# Mutating a minibinder against XylG

Our target was the xylose import ATP-binding protein XylG, from the Terrabacteria group.

Target sequence: MNINVRAGEVVGLAGLVGAGRTELAMSVFGQAYGDAITGKTFIGGTEVDISTIPKAIEQGVAYVPEDRKELGLVMIQNIKENTTIAKLKKISNMSVINEHEENVAAEHFRKRLNTKTPTILQKVGNLSGGNQQKVVLSKWLFTDPRVLLLDEPTRGIDVGAKHEIYTIINSLAAQGMACLLISSEMPEIIGMCDRIYVMSEGKITAELSGQTATQEEIMRNILNN

Starting minibinder: PTPAEREAHLLWRDVKAIIYLPDFIHREALEELRPDFEAASEEVRELLIASIEDKIDHLNPDDEEEAGVISRARASIRMIRSV

Predicted starting complex, target first:
Amino acid sequence: MNINVRAGEVVGLAGLVGAGRTELAMSVFGQAYGDAITGKTFIGGTEVDISTIPKAIEQGVAYVPEDRKELGLVMIQNIKENTTIAKLKKISNMSVINEHEENVAAEHFRKRLNTKTPTILQKVGNLSGGNQQKVVLSKWLFTDPRVLLLDEPTRGIDVGAKHEIYTIINSLAAQGMACLLISSEMPEIIGMCDRIYVMSEGKITAELSGQTATQEEIMRNILNN
Amino acid sequence: PTPAEREAHLLWRDVKAIIYLPDFIHREALEELRPDFEAASEEVRELLIASIEDKIDHLNPDDEEEAGVISRARASIRMIRSV
Repeated sequence: MNINVRAGEVVGLAGLVGAGRTELAMSVFGQAYGDAITGKTFIGGTEVDISTIPKAIEQGVAYVPEDRKELGLVMIQNIKENTTIAKLKKISNMSVINEHEENVAAEHFRKRLNTKTPTILQKVGNLSGGNQQKVVLSKWLFTDPRVLLLDEPTRGIDVGAKHEIYTIINSLAAQGMACLLISSEMPEIIGMCDRIYVMSEGKITAELSGQTATQEEIMRNILNN
Repeated sequence: PTPAEREAHLLWRDVKAIIYLPDFIHREALEELRPDFEAASEEVRELLIASIEDKIDHLNPDDEEEAGVISRARASIRMIRSV
């Protein structure tokens, strides 16, 4: 199975639940799912080792999970702690966290993503779903990624807040990030993506242009070509 | 691609994302883009409109959902032309 995402591109992965989309994303993010990884991964034309989560992070891969509460956040910790947890070395000296650098980093991403909170010391569990997702994004942006895997990034977010997440994704792509977007919402896939892979039963059944693709065409390739 | 084509493509991506949102949300999101349209050159605005018109040409006006997308895409063009 071969897919590619270019720098500055938003590529969609459409399909039904159980098509293998989350499994594919997790296999690229340090093999967090599955017991046999036989494919090769190239970043910038160079084969890279992404066989563990730390290796994937070091290679510039980040994963925004479908379940942000179980997989994306430490819900009892505050915004500051969640923002920096994926790369503590960045703000540490000899295994001791520099609290000033931690505060600066957290406030930087709070402002950059316009996370609505009274302070960066607010517990993440007290935030709206849209603001919780912005904290997940801040956490991964702190690692300076080149590839961002987005698994249902607007699930559980009020429709009035979805465009804020879309604006953030488009801004990241404009800065050169390669974005893979998994969504079961066809308007989201069609609206957000430059190219769309359709996945069914663990296989890519089509590659469509985001400019010309229709919901009917995507569904046809999902169900029975 | 020229710098103008690159800028127009980025603006097109932002417009494309919001024309698939409900009318109320689209109106608010489109107003947030107005300063970007005002800052863009005439060349950039013309390229952007061409991209929107190309999208409209691929939509089916007889499909109720796609008719809504067409309507919002046309509203976007009207704002871009008014700056």

Nothing here was measured at the bench: the structures and the effects on binding were all computed.

## Helix 1 and the target surface from His163 to Gly191

Trial 1 was L10K, in the binder's first helix, where leucine rested against the target's Ala174. The mutation was predicted to be neutral, so the starting design remained our baseline, the best design so far. Lysine lay against Ala174 too, presumably using the hydrocarbon part of its side chain.

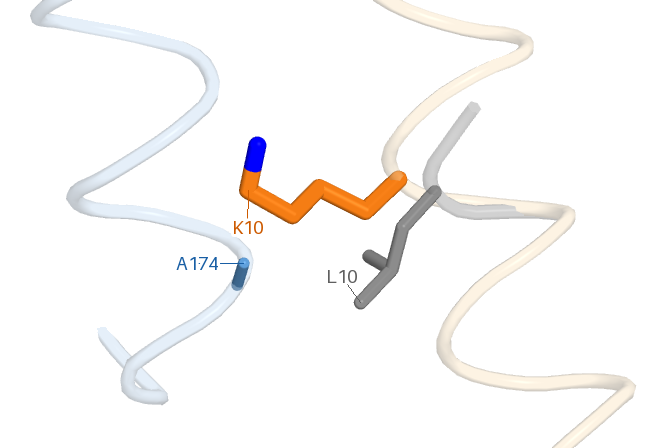
L10K beside the target's Ala174, with the old side chain in gray, the new one in orange and the target in blue. Dashes in these pictures mark polar contacts in a single prediction; the description keeps to bonds found in a majority of the models.

Trial 2 was Y20R/L21I. Tyr20, in helix 1, covered the target's Pro187, Ile190 and Gly191, while Leu21, in the following loop, met its His163 and Tyr166. Predicted affinity fell sharply, and the binder could no longer be placed reliably. A charged arginine may have suited that nonpolar patch poorly, though the isoleucine could also have contributed.

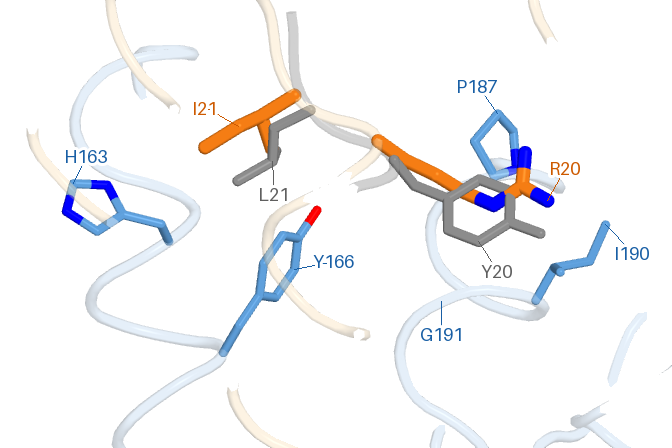
Y20R/L21I with the target's His163, Tyr166, Pro187, Ile190 and Gly191.

In trial 3, D14K reversed a charge on helix 1, where aspartate had hydrogen-bonded to the target's Asn170. Predicted affinity rose, and this became the baseline. Lysine only grazed Asn170, and some contacts elsewhere disappeared, but the binder's Glu32 and Lys55 gained hydrogen bonds to the target's His163 and Ala213 backbone, respectively. Perhaps the binder had settled into a more favorable position overall.

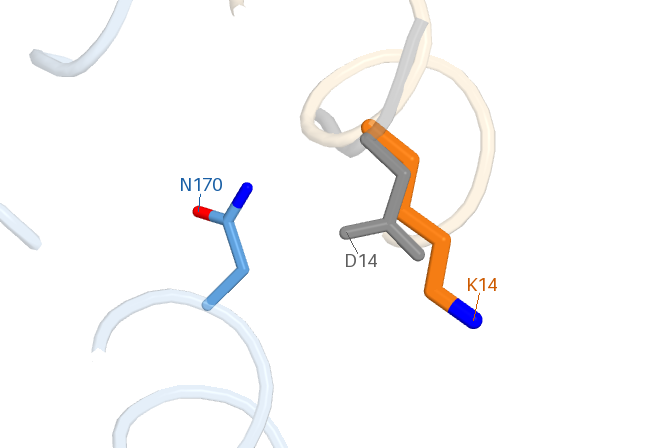
D14K next to the target's Asn170.

## The target's Gln211 loop and the surface around Asp194

Trial 4 brought in helix 3, with H9F/K55R. His9, on helix 1, just brushed the target's Asp194. Lys55, on helix 3, leaned on the target's Gln211 and hydrogen-bonded to the backbone of Gly210, Gln211 and Ala213. The pair was predicted to be beneficial, and both mutations joined the baseline.

Phe9 remained peripheral. Arg55 bonded to the target backbone at Gln211, Thr212 and Ala213, and the binder's Arg6 gained a bond to the target backbone at Ala174. Arginine's broad guanidinium group suits a run of carbonyls, but we never saw either mutation alone.

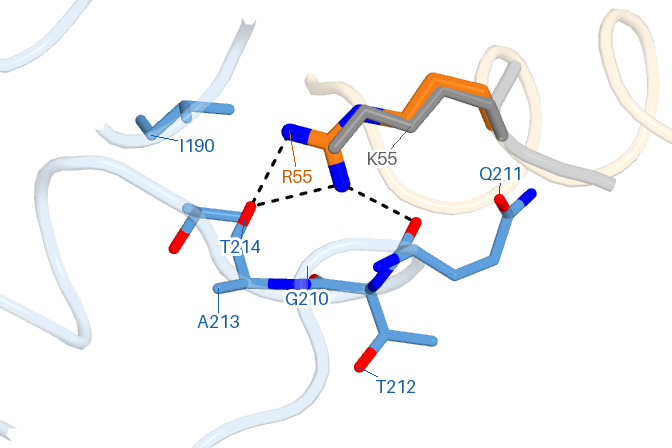
K55R along the target loop from Gly210 to Thr214.

For trial 5 we had Y20L/H58Y. Tyr20 sat on the target's Pro187, Ile190 and Gly191, and His58, in helix 3, on its Thr212. The prediction was strongly deleterious. Tyr58 kept its partner, whereas Leu20 traded the target's Ile190 for Tyr166, and the binder's Arg6 lost its hydrogen bond. Leucine may have covered the patch less well than a flat ring, although a cost from Tyr58 could not be excluded.

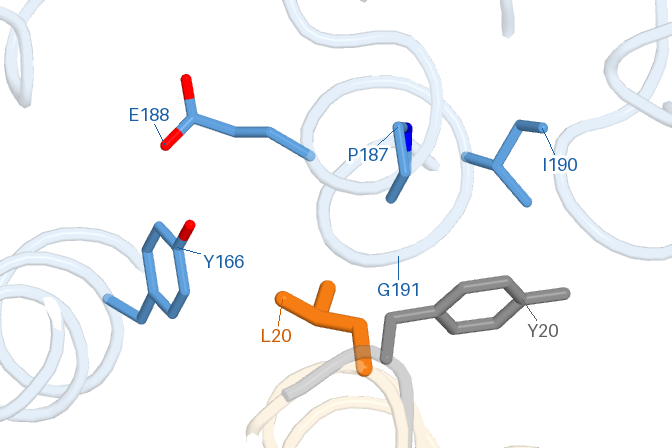
Y20L among the target's Tyr166, Pro187, Ile190 and Gly191.

Trial 6 was a single mutation, R13T. From helix 1, Arg13 formed a salt bridge with the target's Asp194, hydrogen-bonded to its Gly8 backbone and lay along its Asn170. Predicted affinity fell steeply. No trustworthy bound arrangement emerged, most likely because threonine had neither the reach nor the charge to take over those interactions.

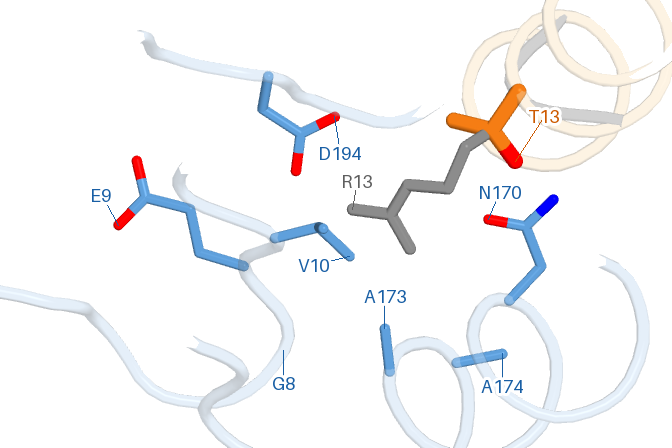
R13T laid onto the baseline's pose, near the target's Gly8, Asn170 and Asp194.

Next came R55Q/E66G, trial 7. Arg55 bonded to the backbone of the target's Gln211 loop, while Glu66, in helix 4, skimmed its Thr214 and Gln215. Together the mutations were predicted to be highly deleterious. Gln55 scarcely reached the loop, Gly66 made no lasting contact, and the binder's Leu21 left the target's His163. Losing the arginine's bonds was a plausible cause, but glycine might also have loosened helix 4.

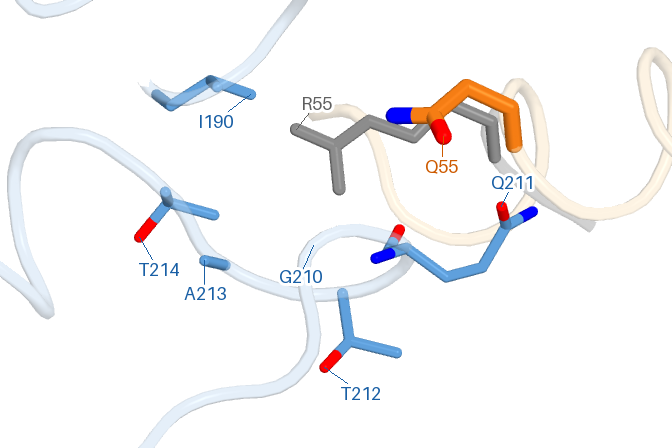
R55Q beside the target's Ile190 and the stretch from Gly210 to Thr214.

Trial 8, W12L/S51Q, changed residues that shared a partner, the target's Gln211. Trp12, on helix 1, pressed against it and hydrogen-bonded to it, and Ser51, on helix 3, bonded to it through its own backbone. There was a large fall in predicted affinity. Gln51 kept the backbone bond, but Leu12 hardly met Gln211, and the binder's Arg6 and Lys16 lost bonds to the target's Ala174 and Cys193. That suggested, without isolating it, a role for tryptophan's broad ring and NH donor.

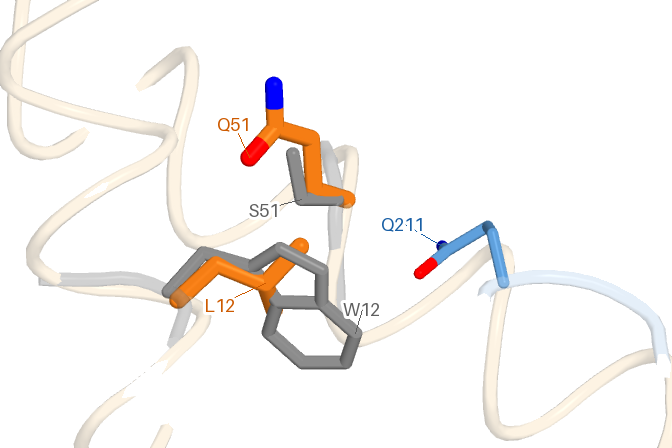
W12L/S51Q around the target's Gln211.

What about Y20F/S51D, trial 9? It removed the hydroxyl from the ring on the target's Pro187 patch and put an acid where Ser51's backbone bonded to the target's Gln211. Predicted affinity fell. Both positions kept their contacts, yet the binder's Lys16 lost its bond to the target's Ile190 backbone. The contacts did not reveal whether the missing hydroxyl or the added charge was responsible.

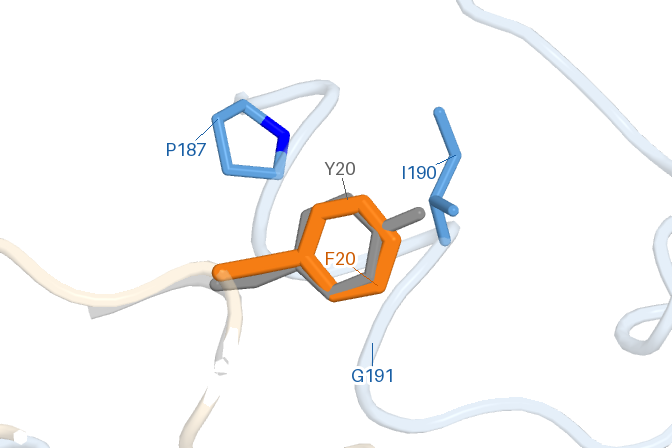
Y20F against the target's Pro187, Ile190 and Gly191.

Trial 10 replaced two helix 1 arginines, with R6Q/R13F. Arg6 had bonded to the target's Ala174 backbone, and Arg13 had engaged its Gly8, Asn170 and Asp194. This was predicted to be severely deleterious, and the modelled complex was too uncertain to read. Phenylalanine offers bulk but no charge or side-chain hydrogen bonds, so the result fitted the threonine trial, with a possible further cost at position 6.

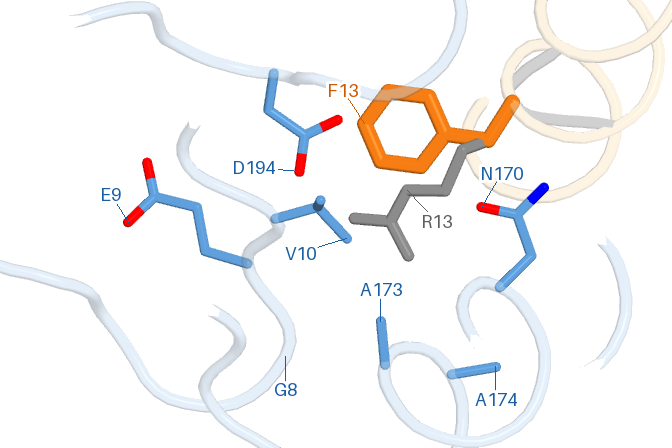
R13F superimposed on the baseline's pose, with the target's Gly8, Asn170 and Asp194.

## Small side chains facing the target's Gly191 and His163

Trial 11 was A17S/A29G. Ala17, in helix 1, shared a backbone-to-backbone hydrogen bond with the target's Gly191, and Ala29, in helix 2, nestled against its His163. Predicted affinity rose, and both mutations were carried into the baseline.

Ser17 preserved the backbone bond. Gly29 made only faint contact with His163, which now met the binder's Ile25. Removing a methyl group may have let that larger side chain approach, although the serine could equally have mattered.

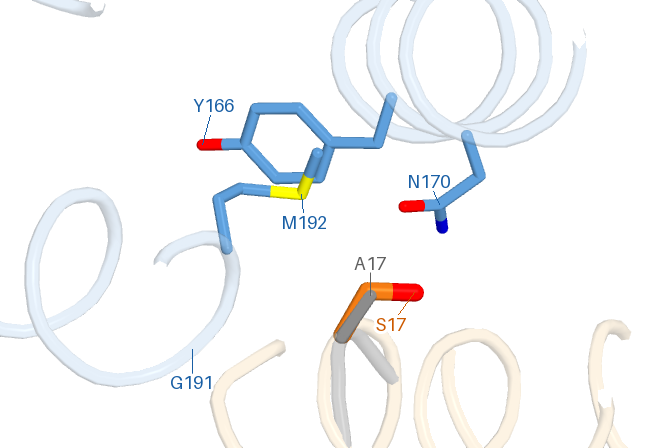
A17S with the target's Tyr166, Asn170, Gly191 and Met192.

## Helices 3 and 4 along the target's Gln211 to Gln215

In trial 12, D36G/D54E, one aspartate, on helix 2, had no regular target partner, and the other, on helix 3, hydrogen-bonded to the target's Gln211. The predicted effect was neutral, and the baseline stood. Glu54 kept the bond and added packing against Gln211. The binder's Arg55 gained a bond to the target's Gly210 backbone, while its Ser17 lost the one to the target's Gly191.

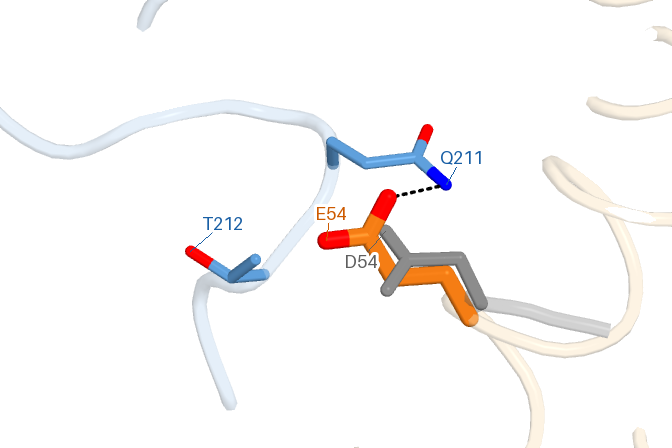
D54E, from the double mutant, beside the target's Gln211 and Thr212.

Trial 13 let us see D54E alone, again replacing the aspartate bonded to the target's Gln211. Predicted affinity was essentially unchanged. The extra packing and the Gly210 bond reappeared, this time with Ser17's bond intact. Apparently either acid could serve, and notice that added contacts did not guarantee a better prediction.

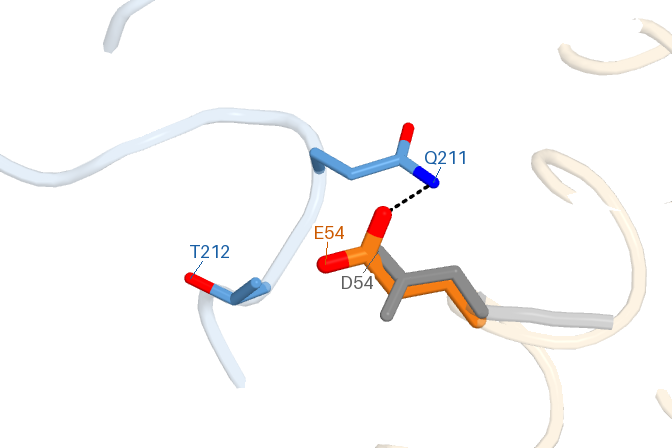
D54E alone, with the target's Gln211 and Thr212.

Trial 14, E66D, shortened the helix 4 acid that lightly touched the target's Thr214 and Gln215. It was predicted to be neutral. Asp66 made no persistent contact, while the binder's Glu65 and Arg55 gained bonds to the target's Gln215 and Gly210. The original glancing contact probably contributed little.

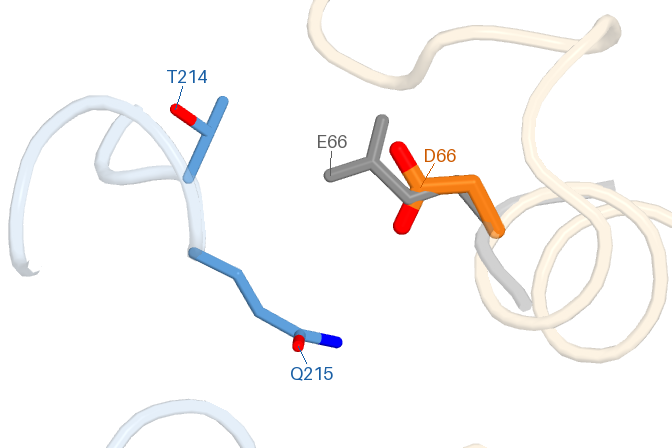
E66D near the target's Thr214 and Gln215.

Then came trial 15, F24H/E65D. Phe24, in helix 2, had no consistent contact with the target, and Glu65, in helix 4, only grazed its Gln215. Predicted affinity stayed about level. His24 brushed the target's Val159 and Asp65 had no steady partner, so both positions seemed to lie at the margin of the interface.

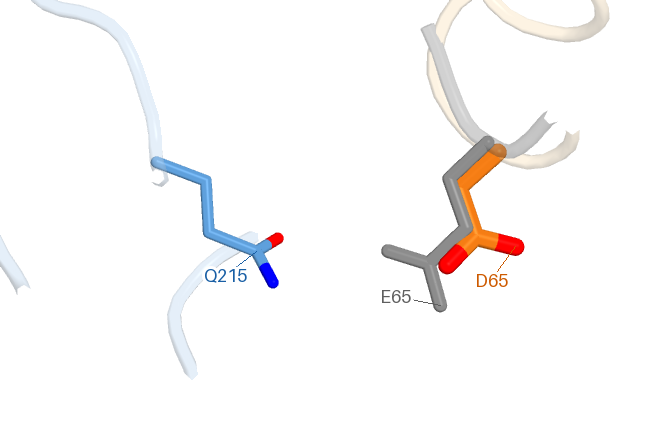
E65D near the target's Gln215.

Trial 16 combined D54E/E66D, changing the acid bonded to the target's Gln211 and the one skimming its Thr214 and Gln215. The prediction was neutral, leaving the trial 11 design as the baseline. Glu54 again lay against Gln211, Asp66 was disengaged, and the binder's Arg55 added contacts with the target's Gly210 and Thr212. The mutations showed no sign of helping each other.

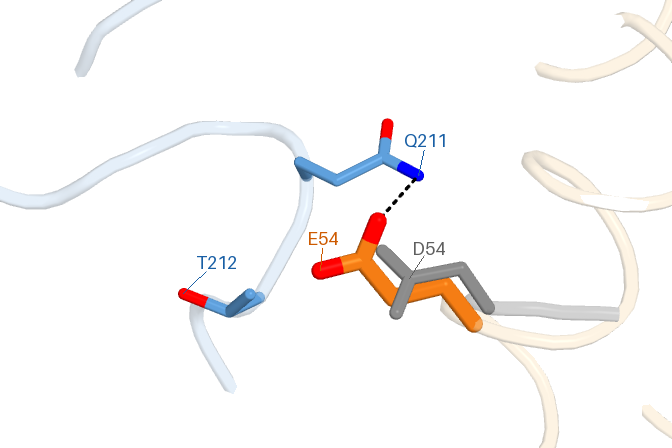
D54E, from the pair with E66D, beside the target's Gln211 and Thr212.

## The contact face of helix 1 and the adjoining loop

Trial 17 was K16F/P22I. Lys16, on helix 1, lay over the target's Gly191 and hydrogen-bonded to the backbone of its Ile190, Cys193 and Gly210. Pro22, in the loop, rested on the target's Val159. Predicted affinity fell a long way, and no dependable placement was found. A phenyl ring cannot donate hydrogen bonds to carbonyls as lysine's ammonium group does, which was a likely cause, though losing proline may also have altered the loop.

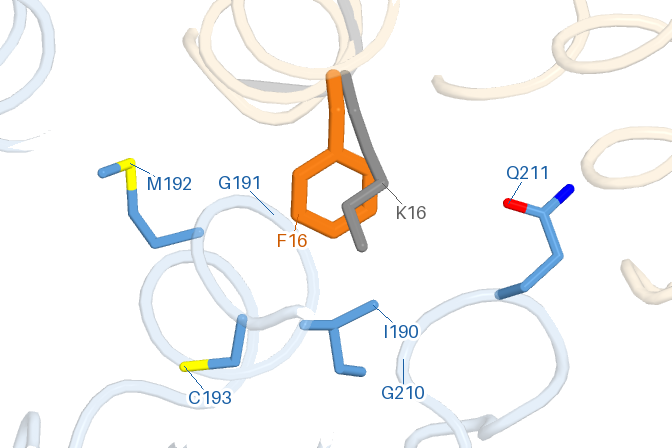
K16F overlaid on the baseline's pose, among the target's Ile190, Gly191, Cys193 and Gly210.

Trial 18, L10M, exchanged the helix 1 leucine on the target's Ala174 for another nonpolar residue. The mutation was predicted to be deleterious and was not kept. Met10 still sat on Ala174, but the binder's Arg6 lost its bond to that residue's backbone. Flexibility alone seemed a poor explanation, since lysine had been tolerated here. That earlier baseline lacked the Arg6 bond, however, so disturbing it may have been the cost.

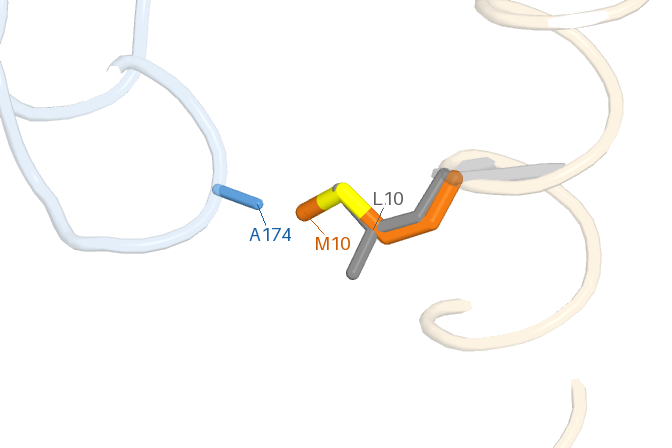
L10M against the target's Ala174.

## What this target wants from a binder

The best design overall came from trial 11 and carried H9F/D14K/A17S/A29G/K55R. Its predicted affinity was far above that of the start, and its interface was modelled with confidence.

Final sequence: PTPAEREAFLLWRKVKSIIYLPDFIHREGLEELRPDFEAASEEVRELLIASIEDRIDHLNPDDEEEAGVISRARASIRMIRSV

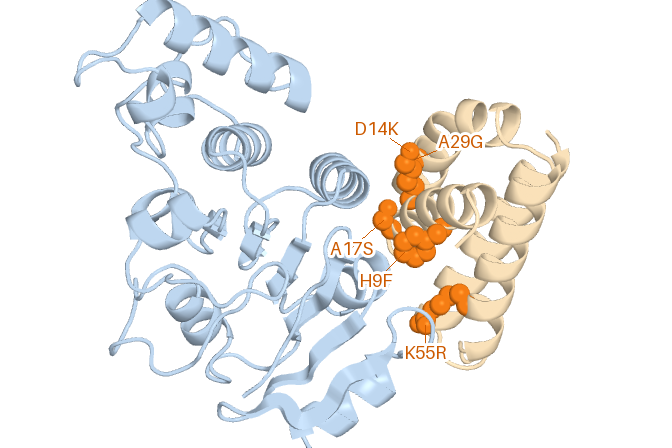
The whole final complex, with the target in pale blue, the binder in pale orange and the side chains that differ from the start as orange spheres.

So what did the predictions favor? First, long, positively charged hydrogen-bond donors on the binder: Arg13 toward the target's Asp194 and Gly8, Lys16 toward its backbone at Ile190, Cys193 and Gly210, and Arg55 along its Gln211 loop. Of these, only Arg13 was isolated by a single mutation. Second, they favored designs that kept the binder's aromatics, Tyr20 on the target's Pro187 patch and Trp12 against its Gln211, although that evidence came from paired mutations.

Around those binder positions, the predictions preferred lysine to aspartate at 14, leucine to methionine at 10, and Ser17 with Gly29 to the original alanines. Phe9 arrived with Arg55 and had no demonstrated benefit of its own. Either acid served at 54, 65 and 66, and histidine was tolerated at 24.

The changes to avoid, by these predictions, were those that stripped the charge from binder positions 13, 16 or 55, or the ring from 12 or 20. Every design that did so had a large fall in predicted affinity.